The target is a bacterial DUF2267 domain-containing protein.

Target sequence: MNYDTFVGQVQHRARLGSKGDAVAAIRSTLETLAERLTMEEARDLASQLPREIGIYLAIMPELYAQRMSLDDFFQLVAARGGVDVPGAVYHARVVMEVLGEAVSPGEIQDICAQLPEEFRSLIEAGSHGQLKRH

Starting minibinder: HHTRESVKKILFKLIDIAEKYLKEREKNMTEKQKILKKIVKQIKEYVEEEDPTAQELFIIIDILLNPAKENDPELYKILNKEWKKFKN

Modelled complex:
């Protein structure tokens, strides 16, 4: 999946009025996810994405490792994306869904294995279309 | 449209401003300012290692400006003023 397709899919599924709004949803979600992952996991994920998308994962330092709750995650996504928390939940689920279609199922499973159970519904939404049927 | 070299030049100008700003406050650096210091370091390392395109450099400027806004609004005002001068 290339950059334009990734952004277009997020814009379409999240019903966003502009490409800029889709980029904000992608940035806010992926930057926040990267802070919850180890640097190695974020780098591995980024390597399967278009460079323009993967940068949001590759530069972010591991700041919140084991201390970011799912509620903290959505609050940060909301603040960073300039939306309310329900909007952030919706945007994050759409971004993770498109991400799961862009990367291998094995990469999604690796992330799921290293995150608390409360994150699994978010991350598994990203694997839904790839893991369910062939 | 902006060239890769001109975008890289403005990025490193913003980095220099941020580093000087944080160094002046080193004695009493907040936790949020320590986060910004790490992000600036990661940006410098990424740019040196990956040799990004102009489009990727615009993204990296966002990665600098957005955490600055979140963690040090005064630094953000300084950086954003300089960024706006470049864009115009």
């Amino acid at each position: 999946m290339n950059y334009d397709t990734f952004v277009g899919q997020v814009q379409h599924r999240a019903r966003l009025g502009s490409k800029g709004d889709a980029v904000a949803a992608i940035r806010s979600t992926l930057e926040t996810l990267a802070e919850r992952l180890t640097m190695e996991e974020a780098r591995d994920l980024a390597s399967q994405l278009p460079r323009e998308i993967g940068i949001y994962l590759a530069i972010m330092p591991e700041l919140y490792a084991q201390r970011m709750s799912l509620d903290d995650f959505f609050q940060l996504v909301a603040a960073r994306g300039g939306v309310d928390v329900p909007g952030a939940v919706y945007h994050a689920r759409v971004v993770m869904e498109v991400l799961g279609e862009a990367v291998s199922p094995g990469e999604i499973q690796d992330i799921c294995a290293q995150l608390p159970e409360e994150f699994r519904s978010l991350i598994e939404a990203g694997s839904h279309g790839q893991l369910k049927r062939h | 449209h902006h060239t890769r070299e001109s975008v890289k030049k403005i990025l490193f100008k913003l980095i220099d401003i941020a580093e000087k700003y944080l160094k002046e406050r080193e004695k009493n650096m907040t936790e949020k300012q320590k986060i910004l210091k790490k992000i600036v370091k990661q940006i410098k390392e990424y740019v040196e290692e990956e040799d990004p395109t102009a489009q990727e450099l615009f993204i990296i400027i966002d990665i600098l400006l957005n955490p600055a806004k979140e963690n040090d609004p005064e630094l953000y005002k300084i950086l954003n003023k300089e960024w706006k001068k470049f864009k115009n």

Every structure and binding change described here is what a computational model predicts, and none has been observed in an experiment.

## Round 1

Is P52G + I59P predicted to help, hurt or make no difference? It hurts badly, and the starting design remains the baseline.

The binder's P52, in a loop, only grazes target R51, but its I59, in helix 3, rests against target E52, I55 and Y56. The variant has no reliable docking position. Proline tends to break helices and glycine loosens loops, so either substitution could be responsible.

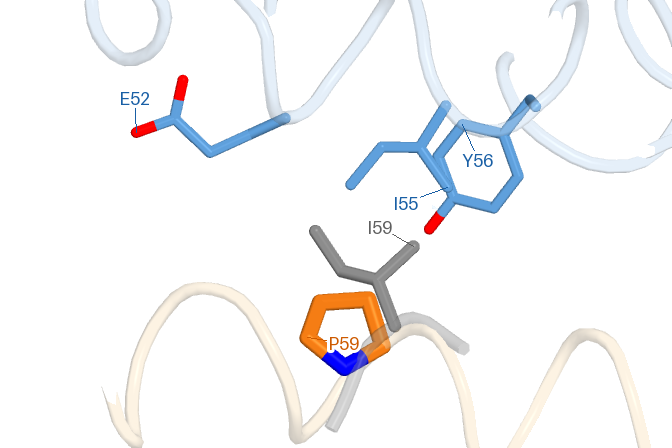
I59P overlaid on the earlier pose beside target E52, I55 and Y56, with the old side chain gray, the new one orange and target residues blue. In every panel, a dashed line is a polar contact in that particular model; some don't hold up in repeat predictions, and the text doesn't count them.

## Round 2

Should we expect P67A + K84E to bind more tightly or more loosely than the baseline? Much more tightly, by prediction, and it becomes the new baseline.

Neither position keeps a steady contact with the target, before or after, so contacts do not explain the gain. Replacing proline with alanine may steady binder helix 3, while K84E reverses a charge in helix 4. We cannot separate their contributions.

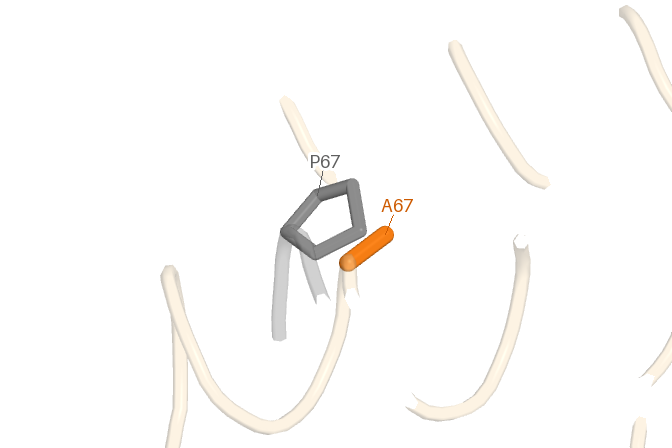
P67A, with no target residue near enough to draw.

## Round 3

Is E50N + E56A favourable or unfavourable for predicted binding? Strongly unfavourable.

Binder E50, in helix 2, and E56, in helix 3, both form salt bridges with target R51. E50 adds a backbone hydrogen bond, and E56 leans on target R51 and I55. With both charges gone, the model cannot place the binder with confidence. Removing both partners of the arginine together may be too costly.

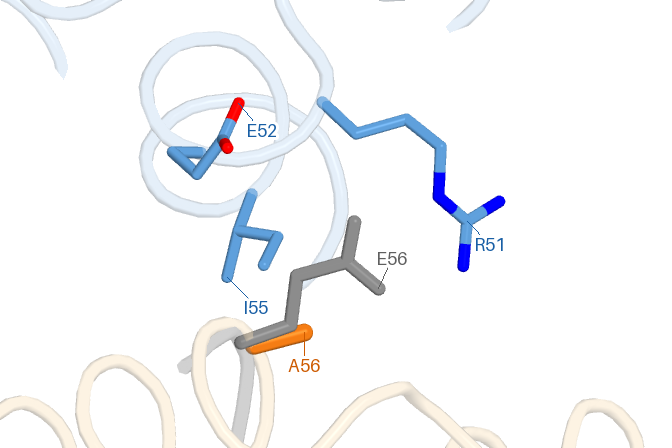
E56A overlaid on the earlier pose, with target R51, E52 and I55.

## Round 4

Does I59L + N66D reduce the binder's predicted affinity? Yes, sharply.

In the baseline, binder I59 lies against target E52, I55 and Y56, and N66, farther along helix 3, meets target R27. The variant has no dependable pose. Both substitutions look mild, and aspartate might even seem a good partner for arginine. Leucine branches differently from isoleucine, however, and may fit poorly here.

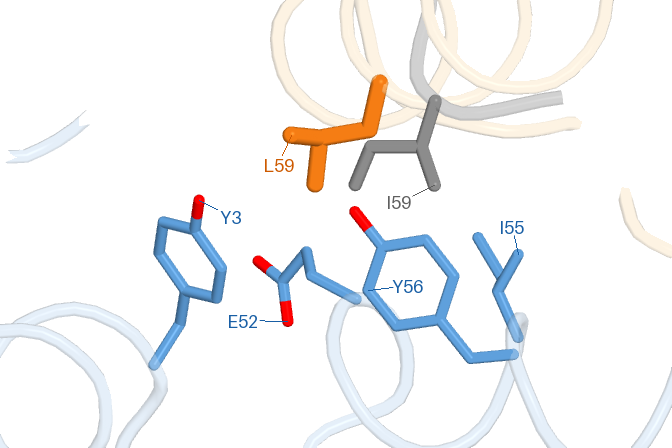
I59L with target Y3, E52, I55 and Y56.

## Round 5

How would you rate P52A + E56F? It is predicted to hurt.

The binder's loop position 52 gives up its faint touch on target R51. F56 lies against target R51, E52 and I55, but cannot make the glutamate's salt bridge. Binder E50 loses its backbone hydrogen bond, binder Q55 leaves target E52, and binder I59 trades target I55 for Y3. The bulky ring may be nudging its neighbours out of place.

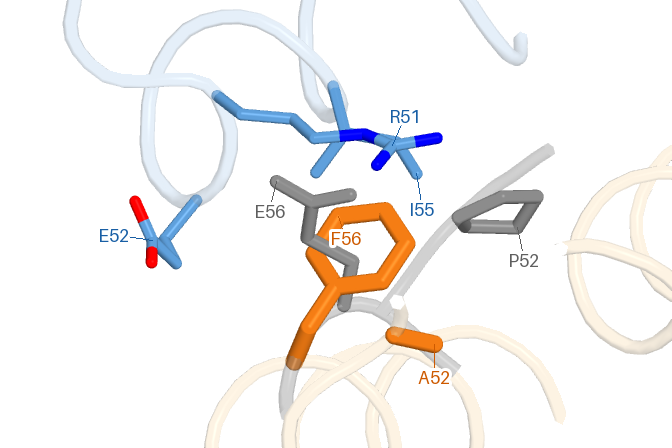
E56F and P52A with target R51, E52 and I55.

## Round 6

Can you tell whether I35F + E50D tightens or loosens modelled binding? It loosens it.

In binder helix 2, I35 touches target L63, and F35 extends that reach to target E35, M60 and P61. D50, though shorter than glutamate, keeps both bonds to target R51. Meanwhile, binder E70 comes close to target E31, another negative charge. That repulsion may contribute, and broader contact evidently need not mean a better design.

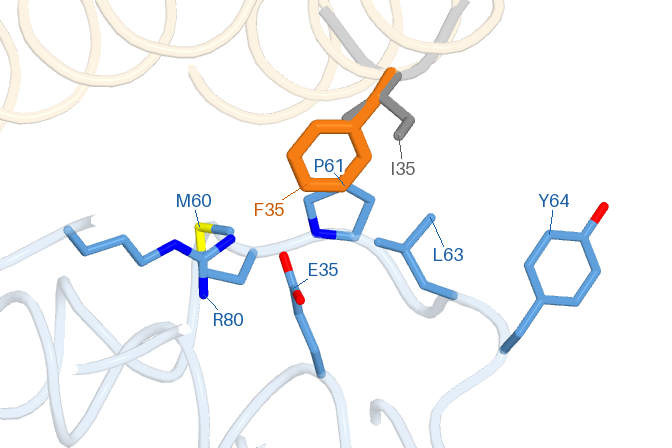
I35F with target E35, M60, P61, L63, Y64 and R80.

## Round 7

Do the predictions favour I35M + I39T + E56N? No, they go heavily against it.

Binder I35 and I39, in helix 2, cover L63 and P61 in a target loop, while binder E56 pairs with target R51. Methionine is more flexible, threonine smaller and more polar, and asparagine uncharged. No trustworthy complex emerges, perhaps because two separate patches weaken at once.

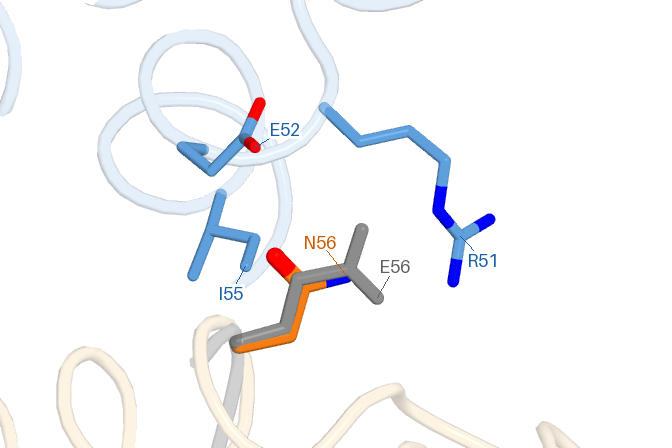
E56N overlaid on the earlier pose, with target R51, E52 and I55.

## Round 8

Does Q42K + E56G + N71Y lower the computed affinity? No, it raises it, and this becomes the baseline.

In binder helix 2, K42 rests on target I59 as glutamine did. In helix 3, G56 only brushes target E52 and I55, giving up the salt bridge to R51 but also removing a negative charge beside E52. N71 had no steady contact, whereas Y71 hydrogen-bonds to target R80.

Elsewhere, binder N66 gains a hydrogen bond to target R27, binder I59 reaches target Y3, and binder E50 loses its salt bridge. The new bonds may outweigh the losses, though no single substitution can take the credit.

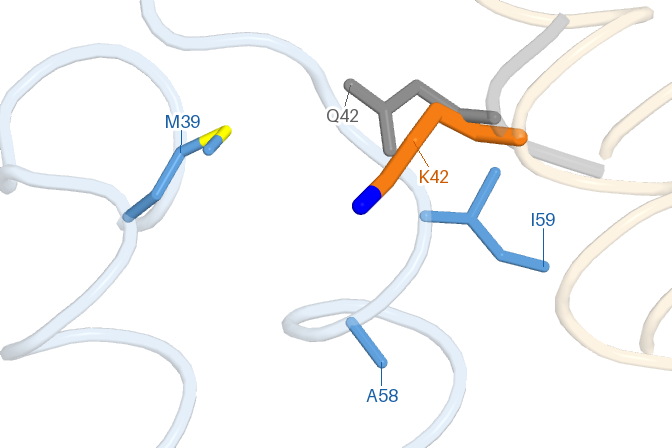
Q42K with target M39, A58 and I59.

## Round 9

Would K42E + D51R + I63E help, hurt or be neutral? The model says it hurts severely.

Binder K42 rests on target I59, and D51, in the loop, skims target R51. Binder I63, in helix 3, sits against target I55, Y56 and I59. The variant finds no convincing pose. Plausibly, glutamate is unwelcome on that hydrophobic patch, and the new arginine is repelled by the target's own.

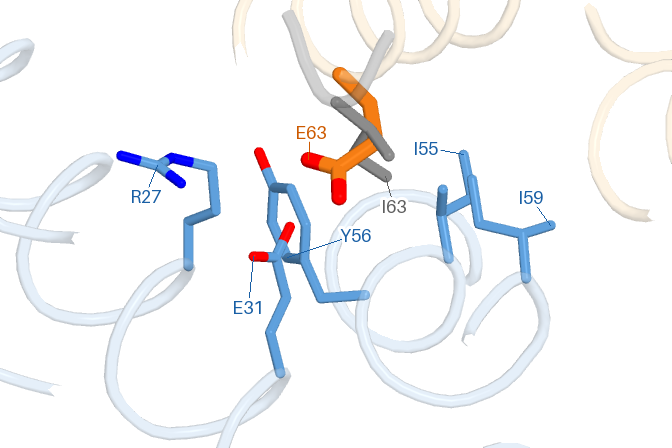
I63E with target R27, E31, I55, Y56 and I59.

## Round 10

Will K42R + Y46W hold the target more or less tightly than the baseline? Less tightly, according to the prediction.

Both sit in binder helix 2. R42 keeps the contact with target I59 but brings its positive charge near target R43. Y46 covers target I55, A58 and I59, whereas W46 misses A58. Binder E50 regains its salt bridge to target R51, which apparently cannot offset the repulsion or the altered fit.

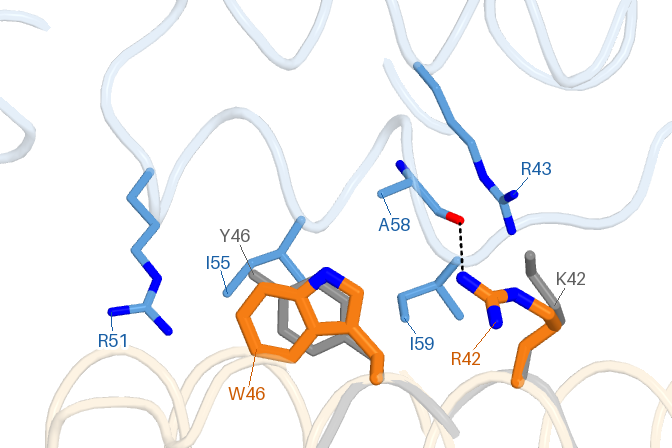
Y46W and K42R with target R43, R51, I55, A58 and I59.

## Round 11

Is Y46Q + I60Y good or bad for computed binding? Very bad.

Binder Y46 spreads its ring over target I55, A58 and I59, and I60, in helix 3, also meets target I55. The model offers no credible arrangement for the variant. Glutamine probably covers this nonpolar surface poorly, while tyrosine at 60 may crowd it.

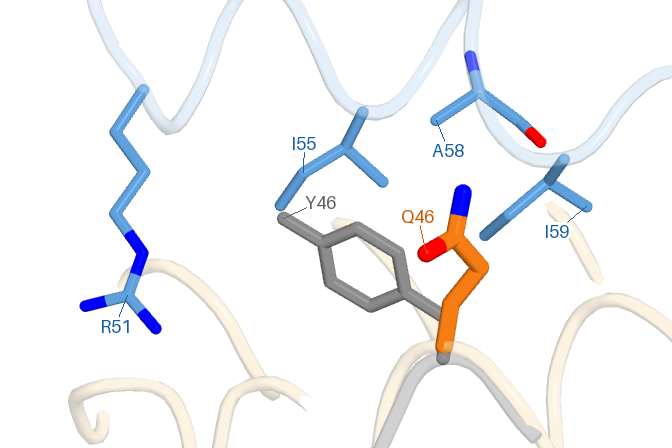
Y46Q overlaid on the earlier pose, with target R51, I55, A58 and I59.

## Round 12

Does G56A + Y71W cost any predicted affinity? Yes, it does.

Binder A56, like glycine, only grazes target E52 and I55. W71 lacks tyrosine's hydroxyl and exchanges the hydrogen bond to target R80 for glancing contacts with E35, L63, Y64 and R80. Binder E50 and N66 also lose their hydrogen bonds to target R51 and R27. These lost polar links are a likely explanation.

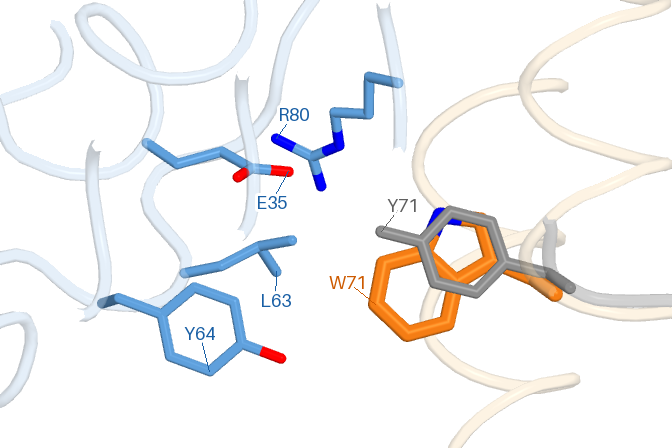
Y71W with target E35, L63, Y64 and R80.

## Round 13

What rating would you give I39G + I59Y? It is predicted to hurt a great deal.

Binder I39 covers target P61, and binder I59 nestles among target Y3, E52, I55 and Y56. The variant's placement is uncertain. Glycine removes a side chain and can weaken helix 2, while tyrosine may be too large for the space at 59.

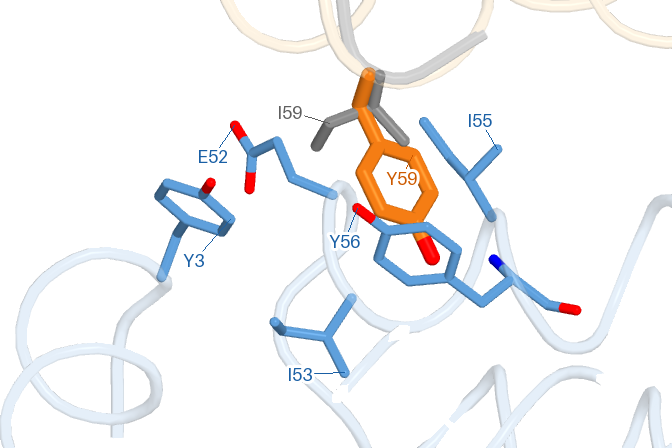
I59Y overlaid on the earlier pose, with target Y3, E52, I53, I55 and Y56.

## Round 14

Would you expect tighter or looser binding from Y46W + I63M? The forecast is far looser.

Binder Y46 and I63 press on target I55 and I59 from different helices. Both replacements are hydrophobic, yet no reliable pose results. Y46W still allowed one in round 10, which casts suspicion on methionine or on the pairing. This patch seems to care about shape as well as hydrophobicity.

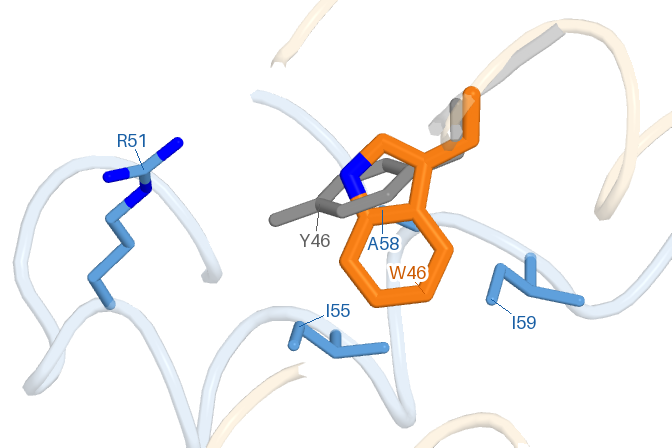
Y46W overlaid on the earlier pose, with target R51, I55, A58 and I59.

## Round 15

Is D51V + N66W favourable or unfavourable in the model? Decidedly unfavourable.

Binder D51 lightly touches target R51, and binder N66 both rests on and hydrogen-bonds to target R27. The variant does not dock convincingly. Valine removes a charge from the loop, and tryptophan puts a large ring where a small amide fitted, so both arginines may be left with poorer partners.

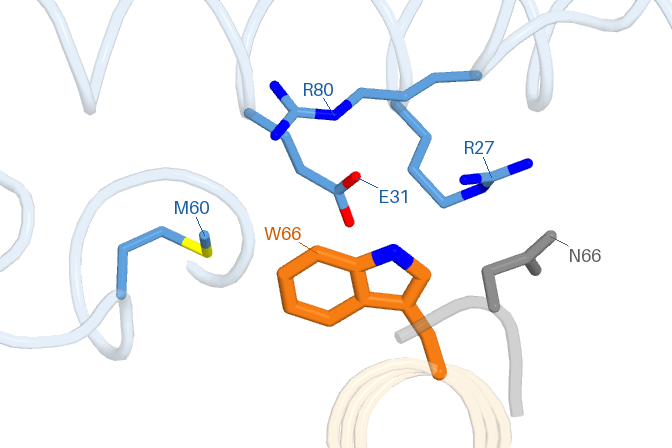
N66W with target R27, E31, M60 and R80.

## Round 16

Does D51Y + P52E + N66E weaken predicted binding? Yes, greatly.

Binder D51 and P52 barely reach target R51, while binder N66 bonds to target R27. Again the model settles on no pose. The loop residues may matter more for shaping the turn than for contact. As in round 4, offering R27 an acidic partner at 66 brings no rescue, though other substitutions cloud both tests.

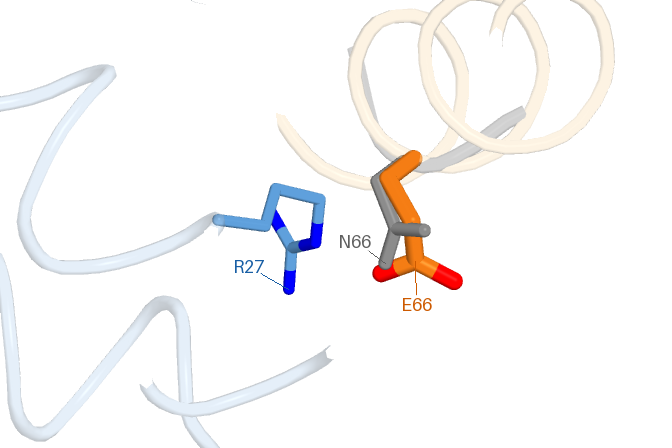
N66E with target R27.

## Round 17

Does I59V + I60L help, hurt or change nothing? It is predicted to help, and it becomes the baseline.

In binder helix 3, V59 keeps target E52, I55 and Y56 but releases Y3. L60 keeps target I55 and adds target I59. New hydrogen bonds join binder T53 to target E52, binder Q55 to target Y3, and binder D62 to target Y56. Valine retains isoleucine's branching near the backbone with less bulk, so the pair may let the helix seat more snugly.

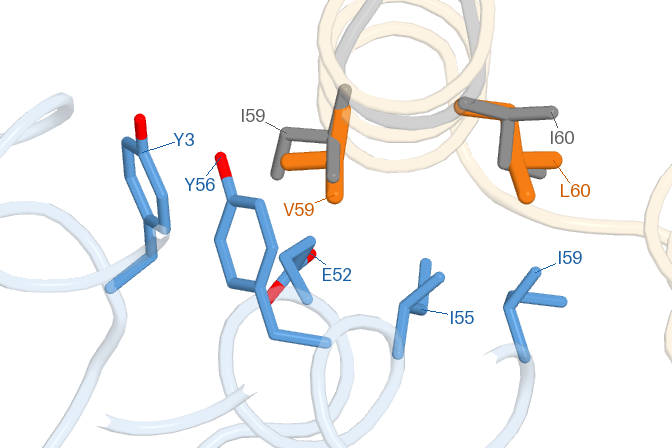
I59V and I60L with target Y3, E52, I55, Y56 and I59.

## What the target wants

The best design carries Q42K + E56G + I59V + I60L + P67A + N71Y + K84E. It has a confidently modelled interface and is predicted to bind far better than the start.

Final sequence: HHTRESVKKILFKLIDIAEKYLKEREKNMTEKQKILKKIVKKIKEYVEEEDPTAQGLFVLIDILLNAAKEYDPELYKILNKEWEKFKN

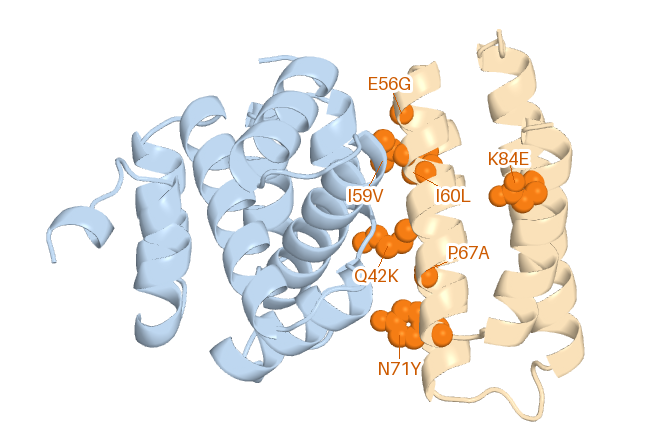
The final complex, with the target pale blue, the binder pale orange and side chains that differ from the start as orange spheres.

The predictions favour a closely fitted hydrophobic centre on target I55, Y56, A58 and I59. The binder supplies tyrosine at 46, compact valine at 59, and aliphatic I43, L60 and I63, with K42 alongside. Binder I35 and I39 extend the surface onto the target loop at M60, P61 and L63.

Around that centre, they favour well-placed polar partners. Binder D62 and N66 engage target R27, binder E70 and Y71 engage target R80, and binder E50 and D51 make backbone hydrogen bonds with target R51. Binder T53 and Q55 add hydrogen bonds to target E52 and Y3. Glycine serves at binder position 56, where a salt bridge appears dispensable, and A67 with E84 is favoured despite making no steady contact.

Because substitutions always come in groups, the cautions are inferences. The predictions argue against proline or added bulk at binder position 59, charge at 63, larger rings at 46 and 71, and thinning the side chain at 39. They also discourage replacing D51, P52 or N66, or bringing like charges close to target R43 and E31.